Tuning an antibody against a Rhodobacterales oxidoreductase

The starting design is an antibody Fv that rests both its chains on a Rhodobacterales oxidoreductase, probably involved in sulfite reduction. All the structures and binding changes here are computational predictions, not laboratory observations.

The target: MTQIVSDFGFSPLDKVINYEFYDKASETTKAIDLPSDADLKLFVGDLNQLKIIRIDFPSFADGRGFTLAKLVRIRGFKGHLRAKGHIISDQYAMARRSGFDDVEISQDLADRQPEAEWLFRSNWKEYNFQKRVGFNKMLAINL

The starting design: VH: QVQLVQSGAEVKKPGASVKVSCKAFGYTTTSRPPHWVRQAPGQGLEWVGWILLVSGNTNYAQKFQGRVTMTRDTSISTAYMELSRLRSDDTAVYYCARSTRGSYGLGIWGQGTMVTVSS VL: DIQMTQSPSSVSASVGDRVTIACRASESVFYYLNWYQQRPGKAPQLLIYAADNLYSGVPSRFSGSGSGTDFTLTINSLQPEDFATYYCQQLTDGSLTFGGGTKLEIK

Modelled complex:
Amino acid sequence: MTQIVSDFGFSPLDKVINYEFYDKASETTKAIDLPSDADLKLFVGDLNQLKIIRIDFPSFADGRGFTLAKLVRIRGFKGHLRAKGHIISDQYAMARRSGFDDVEISQDLADRQPEAEWLFRSNWKEYNFQKRVGFNKMLAINL
Amino acid sequence: QVQLVQSGAEVKKPGASVKVSCKAFGYTTTSRPPHWVRQAPGQGLEWVGWILLVSGNTNYAQKFQGRVTMTRDTSISTAYMELSRLRSDDTAVYYCARSTRGSYGLGIWGQGTMVTVSS
Amino acid sequence: DIQMTQSPSSVSASVGDRVTIACRASESVFYYLNWYQQRPGKAPQLLIYAADNLYSGVPSRFSGSGSGTDFTLTINSLQPEDFATYYCQQLTDGSLTFGGGTKLEIK
Repeated sequence: MTQIVSDFGFSPLDKVINYEFYDKASETTKAIDLPSDADLKLFVGDLNQLKIIRIDFPSFADGRGFTLAKLVRIRGFKGHLRAKGHIISDQYAMARRSGFDDVEISQDLADRQPEAEWLFRSNWKEYNFQKRVGFNKMLAINL
Repeated sequence: QVQLVQSGAEVKKPGASVKVSCKAFGYTTTSRPPHWVRQAPGQGLEWVGWILLVSGNTNYAQKFQGRVTMTRDTSISTAYMELSRLRSDDTAVYYCARSTRGSYGLGIWGQGTMVTVSS
Repeated sequence: DIQMTQSPSSVSASVGDRVTIACRASESVFYYLNWYQQRPGKAPQLLIYAADNLYSGVPSRFSGSGSGTDFTLTINSLQPEDFATYYCQQLTDGSLTFGGGTKLEIK
């Protein structure tokens, strides 16, 4: 069963969400799929009519979805942003920092990348703050 | 079946510290962090924080930053919450709780530990 | 951070009644919203997770609905054991926030 990964671990995907491809969306659309190469200029509607945007990661080598997530947030989207596909546990913190709220992965990936590995990265805000603060303090001490 | 058993009630003076334990019994998956939730008499529930059992990394509610320390001893399946510089409004029942596999909801709760802070 | 507002703060009802309890988040939590029941002197018990999923062992007279910011817990045909306090709880951004609670009292 497909798993959703959040800061609190795995949960099976048991919600039925009818995603429309972003170029087929209408003013009543509440959920869209974006490919990793989507051009947001081509989406004409108000992003905040949407409850969820899901961005596809078609391969582990394709990092364009992280940039696209940042652009979606810069454009003012306040709804739920989901990454789907080929994302490994080491990338969870980057996904959160890019603006994703959770990650959708296959059961095969969930089996290879156990819940504990994803939970290790669930303090994504703290790691960024601690790294930045620690670096600044280290520079101050050495002066 | 997982059971969470907490340490007994405590009476403390203002300015003291208290350390509450939460021991897990039965079949467990160790990936799910124990949470701490408190409830003052006649009041609602208030999340205190959680601790990752493997790494020891913690996440505390902002209100408790600087006063709470969560630790664990995985060899005896026990999590701890220590609250320092106690004041009268820290009087509450303190619960430990965990989610179950496949759910983010806190499905497993300890019996609670009453901590009374009075002069 | 995210504030959770429950309404009403209390409600009186009779056995057999249908009751709804509302929970509003200050910003979207999508479906990351749980409901708990707490009987006097007892630990809370999980009722609903992920907005509308019935937790194991919870009677089917309980149901949840909503997404985003507005959520509802519904109890169909109240039973004597349902007189308790109910809490909603969000879990986003690596933290948890509970609502203020709704006390359900027997009329």

Numbering runs sequentially along each chain, without an antibody scheme. The chains meet around the target's F8, a loop residue held by heavy-chain H35 and light-chain L91 and L96, while heavy-chain Y104 lies along the same loop. The heavy chain also covers the target's helical E115, A116, L119 and F120. The light chain takes a more polar surface that includes the target's D14, K15, R82 and D102.

Heavy-chain S103R with light-chain D52M is predicted to reduce affinity compared with the starting design, our incumbent. The arginine gives an idle CDR-H3 position a salt bridge to the target's D102 and a hydrogen bond to S6, but neighbouring heavy-chain Y104 shifts from the target's I4 and S6 toward P12 and D14. Methionine, meanwhile, gives up a salt bridge to the target's K15. The losses may outweigh the gains.

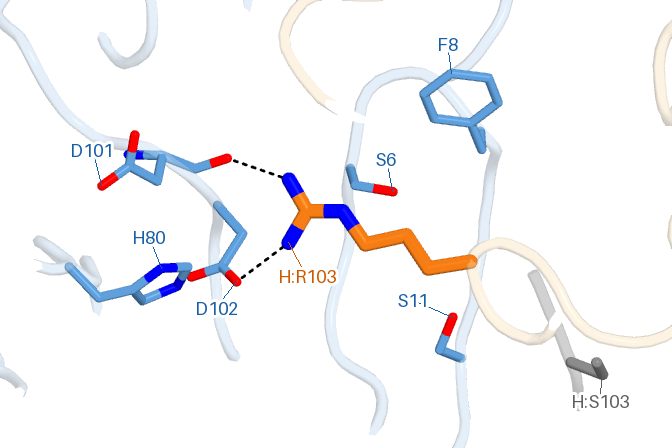
Heavy-chain S103R near target S6, S11, D101 and D102, with the old binder laid onto the new pose, the old side chain gray, the new one orange and target residues blue. Only one of the repeated predictions is pictured each time, with dashes for its possible hydrogen bonds; the description keeps to bonds found in a majority of the models.

Heavy-chain S55N and Y104P plus light-chain S95T versus the incumbent: a large predicted advantage to the incumbent. Tyrosine hydrogen-bonds to the target's I4, S6 and G9, whereas proline only leans on F8. Proline also restricts the backbone, which may distort CDR-H3. Heavy-chain N55 stays against the target's F120, and light-chain position 95 has little contact either way.

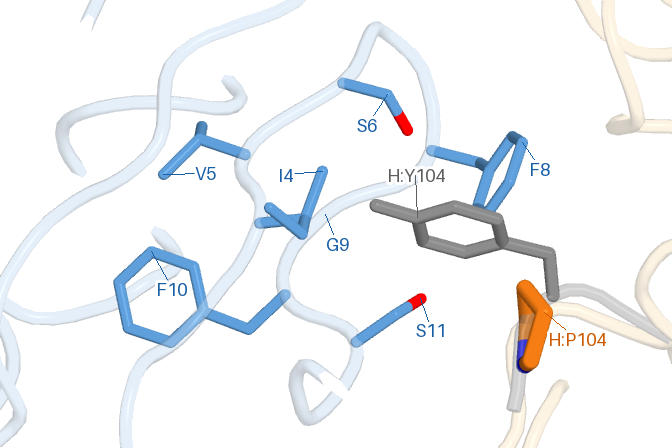
Heavy-chain Y104P beside target I4, S6 and F8 through S11.

With light-chain F30Y, A50L and L91F, the binder is expected to grip the target far worse. In the incumbent, these positions meet the target's I17, I52 and H80 patch, K15 and F8, respectively. Each replacement is bulkier, so crowding is plausible, but the variant cannot be placed reliably enough to check.

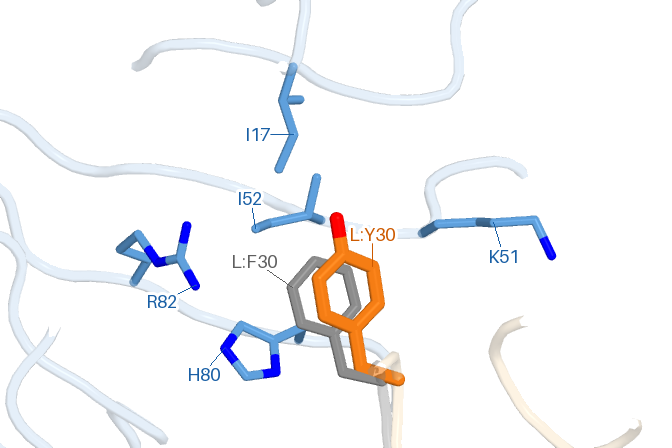
Light-chain F30Y with target I17, I52 and H80.

Pairing heavy-chain Y104H with light-chain Y31W weakens predicted affinity. Histidine still lies along the target's F8 through S11, but without tyrosine's hydrogen bonds. Tryptophan adds contact with the target's I17 and, lacking a hydroxyl, drops the bond to R82. Either polar loss could be responsible.

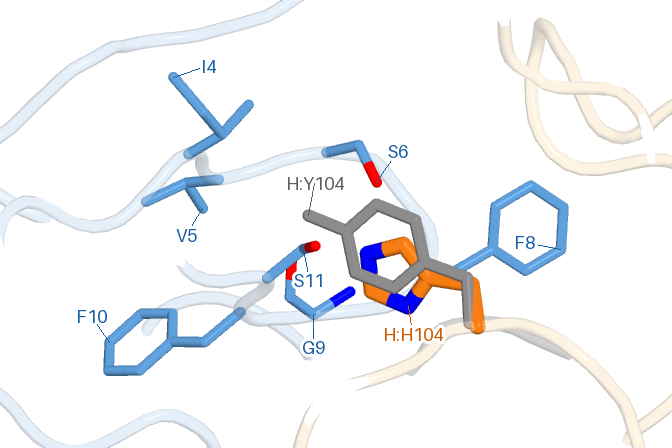
Heavy-chain Y104H alongside target S6 and F8 through S11.

Modelled binding after heavy-chain R32N and light-chain F30Y is sharply reduced. The incumbent's arginine forms a salt bridge with the target's E115 and bonds to the F10 backbone, a job for which asparagine lacks the charge and probably the reach. The tyrosine adds a hydroxyl at a largely nonpolar contact. With no trustworthy structure for the variant, both explanations remain guesses.

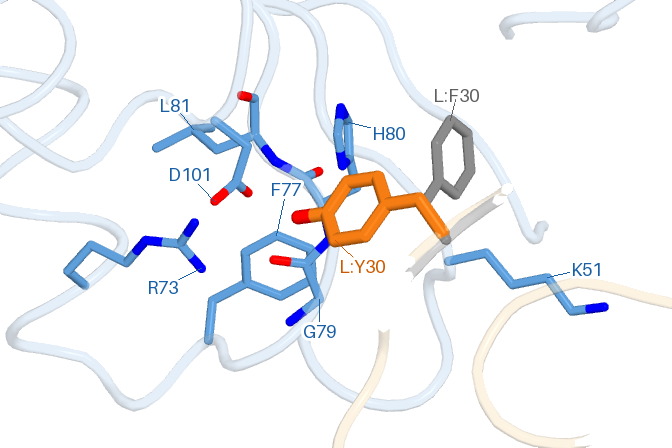
Light-chain F30Y, with the variant laid onto the earlier pose, near target K51, G79 and H80.

The light-chain Y32W and N53D variant's computed affinity drops steeply. The antibody sits differently: tryptophan meets the target's G79 and L139 instead of H80 and D102, and aspartate pairs with the target's K51 instead of bonding to D14 and K15. A larger ring, or a negative charge beside the target's D14, may make the original seat uncomfortable.

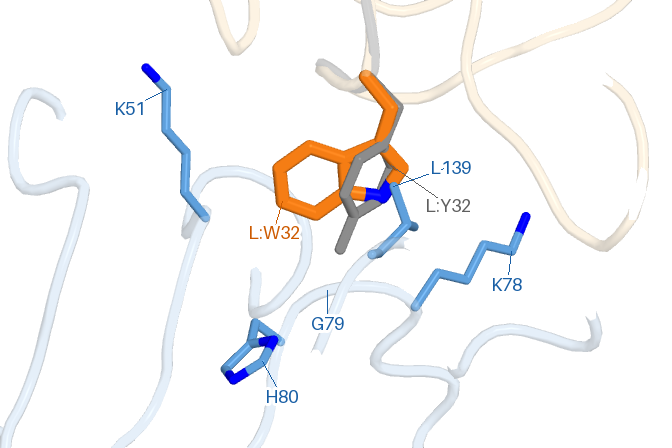
Light-chain Y32W, with the old binder laid onto the new pose, near target G79, H80 and L139.

Heavy-chain H35F with light-chain N53Y is predicted to cut affinity far below the incumbent's. The histidine helps enclose the target's F8, and the asparagine bonds to its D14 and K15. Bigger rings may fit poorly at either site, though the variant's placement is too uncertain to say.

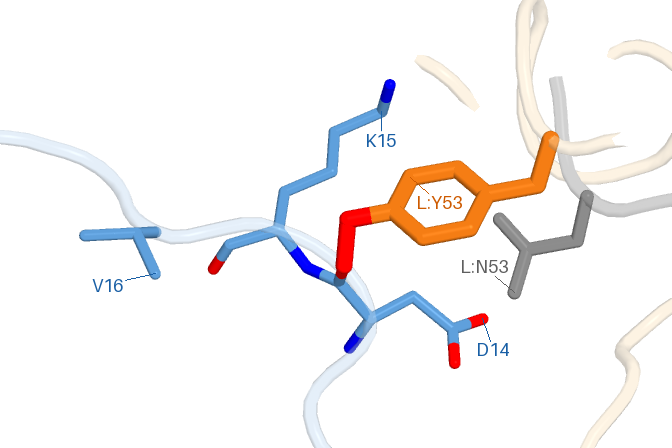
Light-chain N53Y beside target D14, K15 and V16.

Heavy-chain S31A plus light-chain Y32K and D93N versus the incumbent: the prediction favors the incumbent. Lysine forms a salt bridge with the target's D102 but loses the ring's contact with H80. Alanine drops a hydrogen bond to the target's E115, and asparagine trades salt bridges for a hydrogen bond to its R96. Light-chain Y31 and N53 also lose their hydrogen bonds, suggesting a wider loosening.

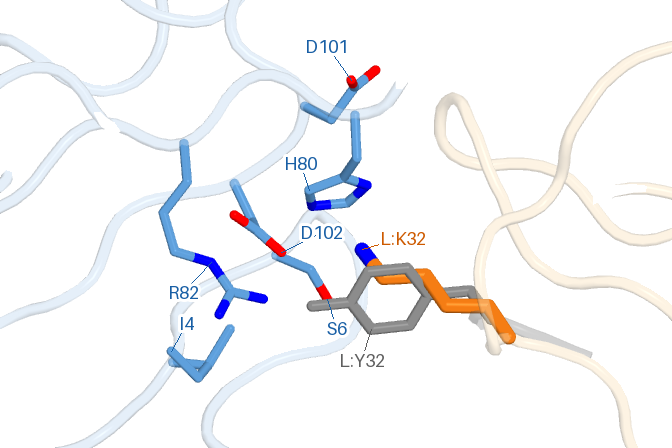
Light-chain Y32K among target H80, R82 and D102.

With heavy-chain Y104N and light-chain D93N, the binder is predicted to grip the target better, and it becomes the incumbent. The contacts don't readily explain this. Heavy-chain N104 touches only the target's F8, as proline did, and light-chain N93 replaces salt bridges to the target's R96 and K125 with a hydrogen bond to R96. Heavy-chain W50 does gain contact with the target's L119. Tyrosine's extensive network is evidently dispensable here.

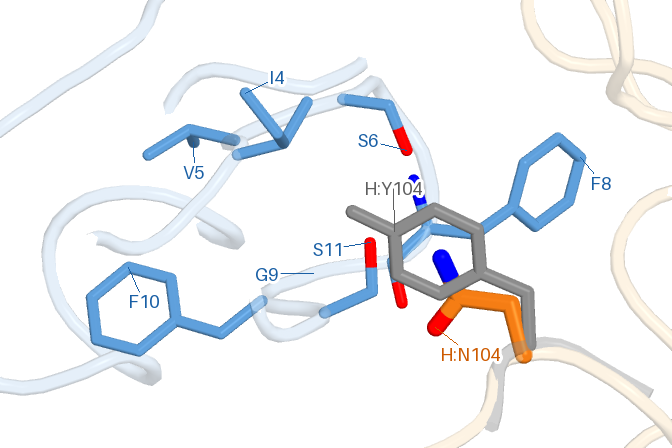
Heavy-chain Y104N next to target S6, F8, G9 and F10.

Adding heavy-chain W50R and light-chain Y32R greatly weakens modelled affinity. The tryptophan's packing against the target's F8 and L119 gives way to a hydrogen bond with N123. The light-chain arginine bonds to the target's H80 but not D102, and light-chain Y31 and N53 release the target's R82 and K15. Flexible, charged side chains seem poor substitutes for these rings.

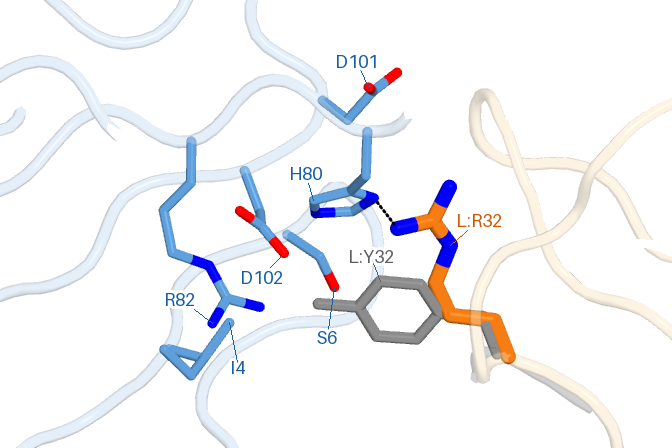
Light-chain Y32R with target H80, R82 and D102.

Predicted binding after heavy-chain R32K and S55N is improved, and both mutations carry forward. Lysine keeps the salt bridge to the target's E115 and the bond to its F10 backbone, and also reaches the F8 backbone. Asparagine stays on the target's F120, without serine's contact with F135. Lysine may fit better between loop and helix, but the two mutations' contributions can't be separated.

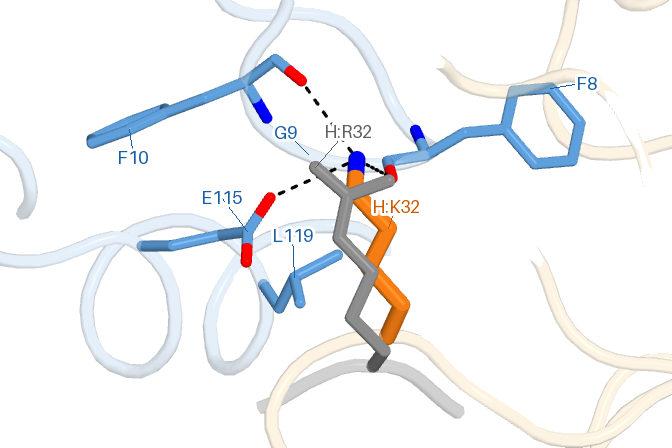
Heavy-chain R32K near target F8, F10 and E115.

The heavy-chain S31A and L52K variant's computed affinity is roughly maintained, so the incumbent stays. Where leucine rests against the target's L119, lysine hydrogen-bonds to that residue's backbone and to S122 and N123. Alanine sits against the target's E115 and A116, while heavy-chain K32 loses its bond to the target's F8. The extra polar contacts bring no clear net gain.

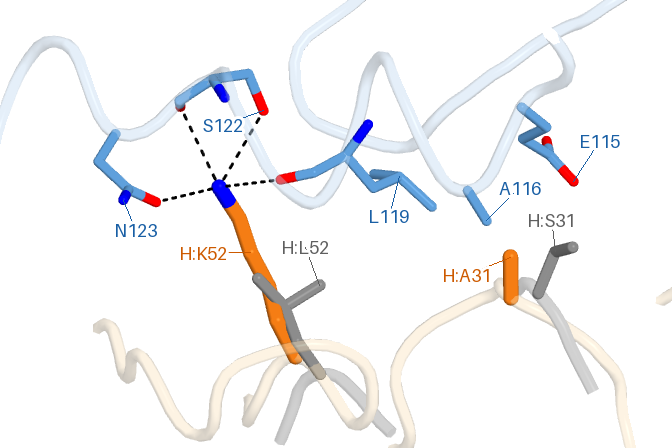
Heavy-chain S31A and L52K along target E115, A116, L119, S122 and N123.

Heavy-chain L52K and G102Q with light-chain L91M are predicted to enhance affinity, making this variant the incumbent. Lysine again bonds to the target's L119 backbone, S122 and N123, and heavy-chain V54 and N55 again gain contacts with that helix. Methionine takes over leucine's contact with the target's F8, glutamine only grazes P12, and light-chain Y49 gains a bond to the target's D14. Since L52K was previously part of a tie, its partners may matter, perhaps through flexible methionine fitting the target's F8 more closely.

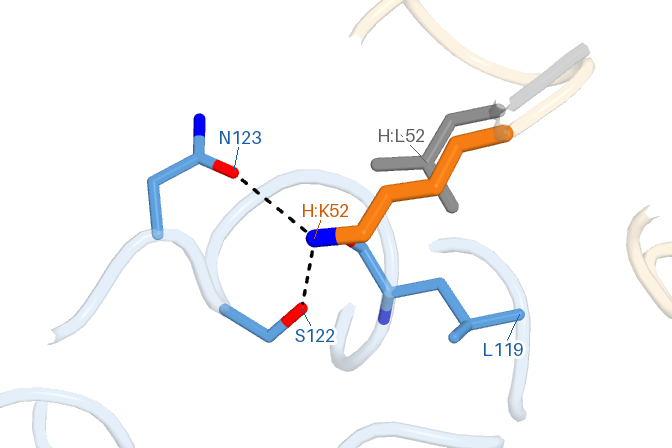
Heavy-chain L52K beside target L119, S122 and N123.

Heavy-chain S31A and N57D versus the incumbent: a predicted tie, and neither is kept. Alanine still touches the target's A116 but loses serine's bond to E115. Aspartate hydrogen-bonds to the target's N123, which asparagine hardly reaches. The effects may cancel, or both may be small.

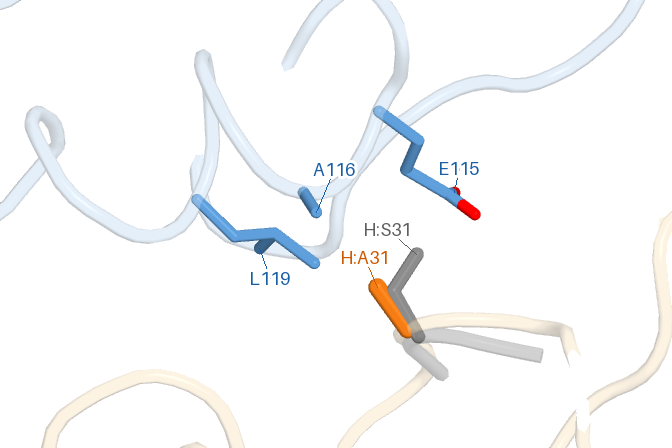
Heavy-chain S31A with target E115, A116 and L119.

With heavy-chain S31A and K52R, the binder is expected to grip about the same, and the incumbent stands. Alanine bonds to the target's E115 through its own backbone. Arginine keeps hold of the target's S122 and reaches the D7 backbone, but lets go of N123. Gains and losses elsewhere are mixed, and either long, positive side chain appears workable here.

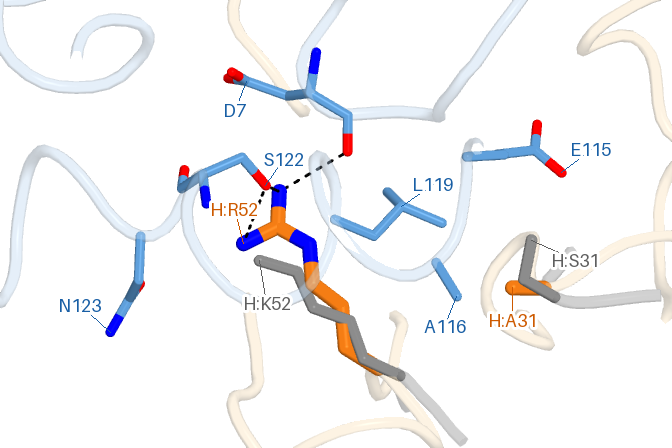
Heavy-chain K52R and S31A near target D7, E115, L119 and S122.

Combining heavy-chain K32H and N55L with light-chain Y49K severely weakens predicted affinity. Histidine, shorter and mostly neutral, loses lysine's hold on the target's E115 and F10. Leucine still touches the target's F120 but no longer bonds to its backbone, and the light-chain lysine fails to replace tyrosine's bond to the target's D14. The missing salt bridge is a plausible contributor, in keeping with the heavy-chain R32N variant.

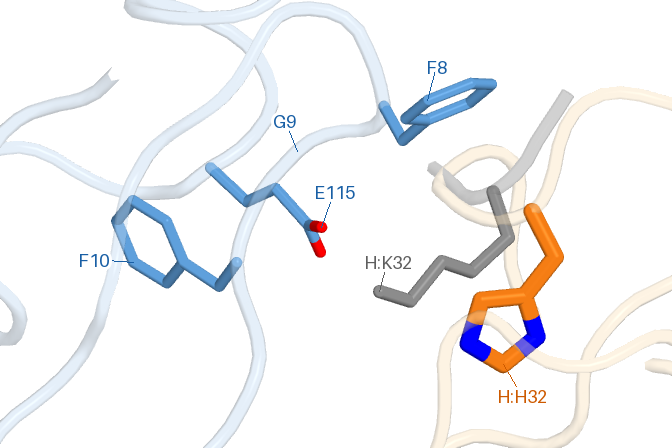
Heavy-chain K32H beside target F8, F10 and E115.

The best design overall carries heavy-chain R32K, L52K, S55N, G102Q and Y104N with light-chain L91M and D93N. It is predicted to bind far better than the start, with a confidently modelled interface.

Its sequence: VH: QVQLVQSGAEVKKPGASVKVSCKAFGYTTTSKPPHWVRQAPGQGLEWVGWIKLVNGNTNYAQKFQGRVTMTRDTSISTAYMELSRLRSDDTAVYYCARSTRQSNGLGIWGQGTMVTVSS VL: DIQMTQSPSSVSASVGDRVTIACRASESVFYYLNWYQQRPGKAPQLLIYAADNLYSGVPSRFSGSGSGTDFTLTINSLQPEDFATYYCQQMTNGSLTFGGGTKLEIK

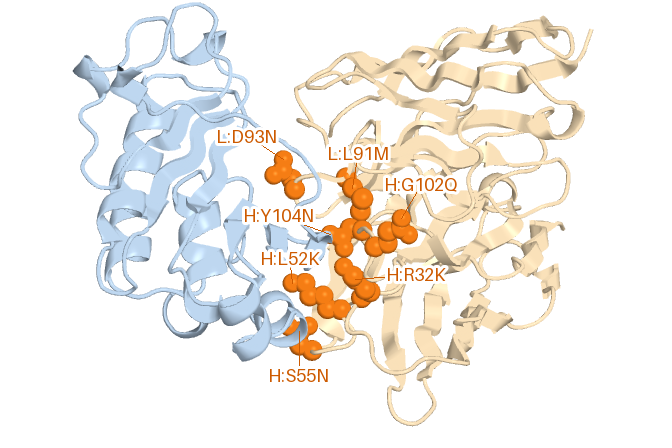
The whole final complex, with the target pale blue, the binder pale orange and side chains that differ from the start as orange spheres.

The predictions favor a binder that surrounds the target's F8, here with heavy-chain H35, W50 and N104 and light-chain M91 and L96. Along the helix, they favor a long, positive side chain at heavy-chain 32 for the target's E115, lysine or arginine at heavy-chain 52 near S122, and heavy-chain V54 and N55 for packing and a backbone bond at the target's F120. On the light chain, they favor keeping the aromatic F30, Y31 and Y32 over the target's I52, H80, R82 and D102, with polar partners at light-chain 49, 52 and 53 for the target's D14 and K15. Heavy-chain 31 and 57 look tolerant of modest changes, and neutral asparagine serves at light-chain 93.

Because the mutations came in groups, the warnings are inferences. The predictions lean against proline at heavy-chain 104, losing the charge at heavy-chain 32, swapping the rings at heavy-chain 50 or light-chain 32 for positive charges, and adding bulk at light-chain 30 through 32. They also give little reason to chase contacts for their own sake: a small asparagine at heavy-chain 104 belongs to the favored design, though the tyrosine it replaces touches much more of the target.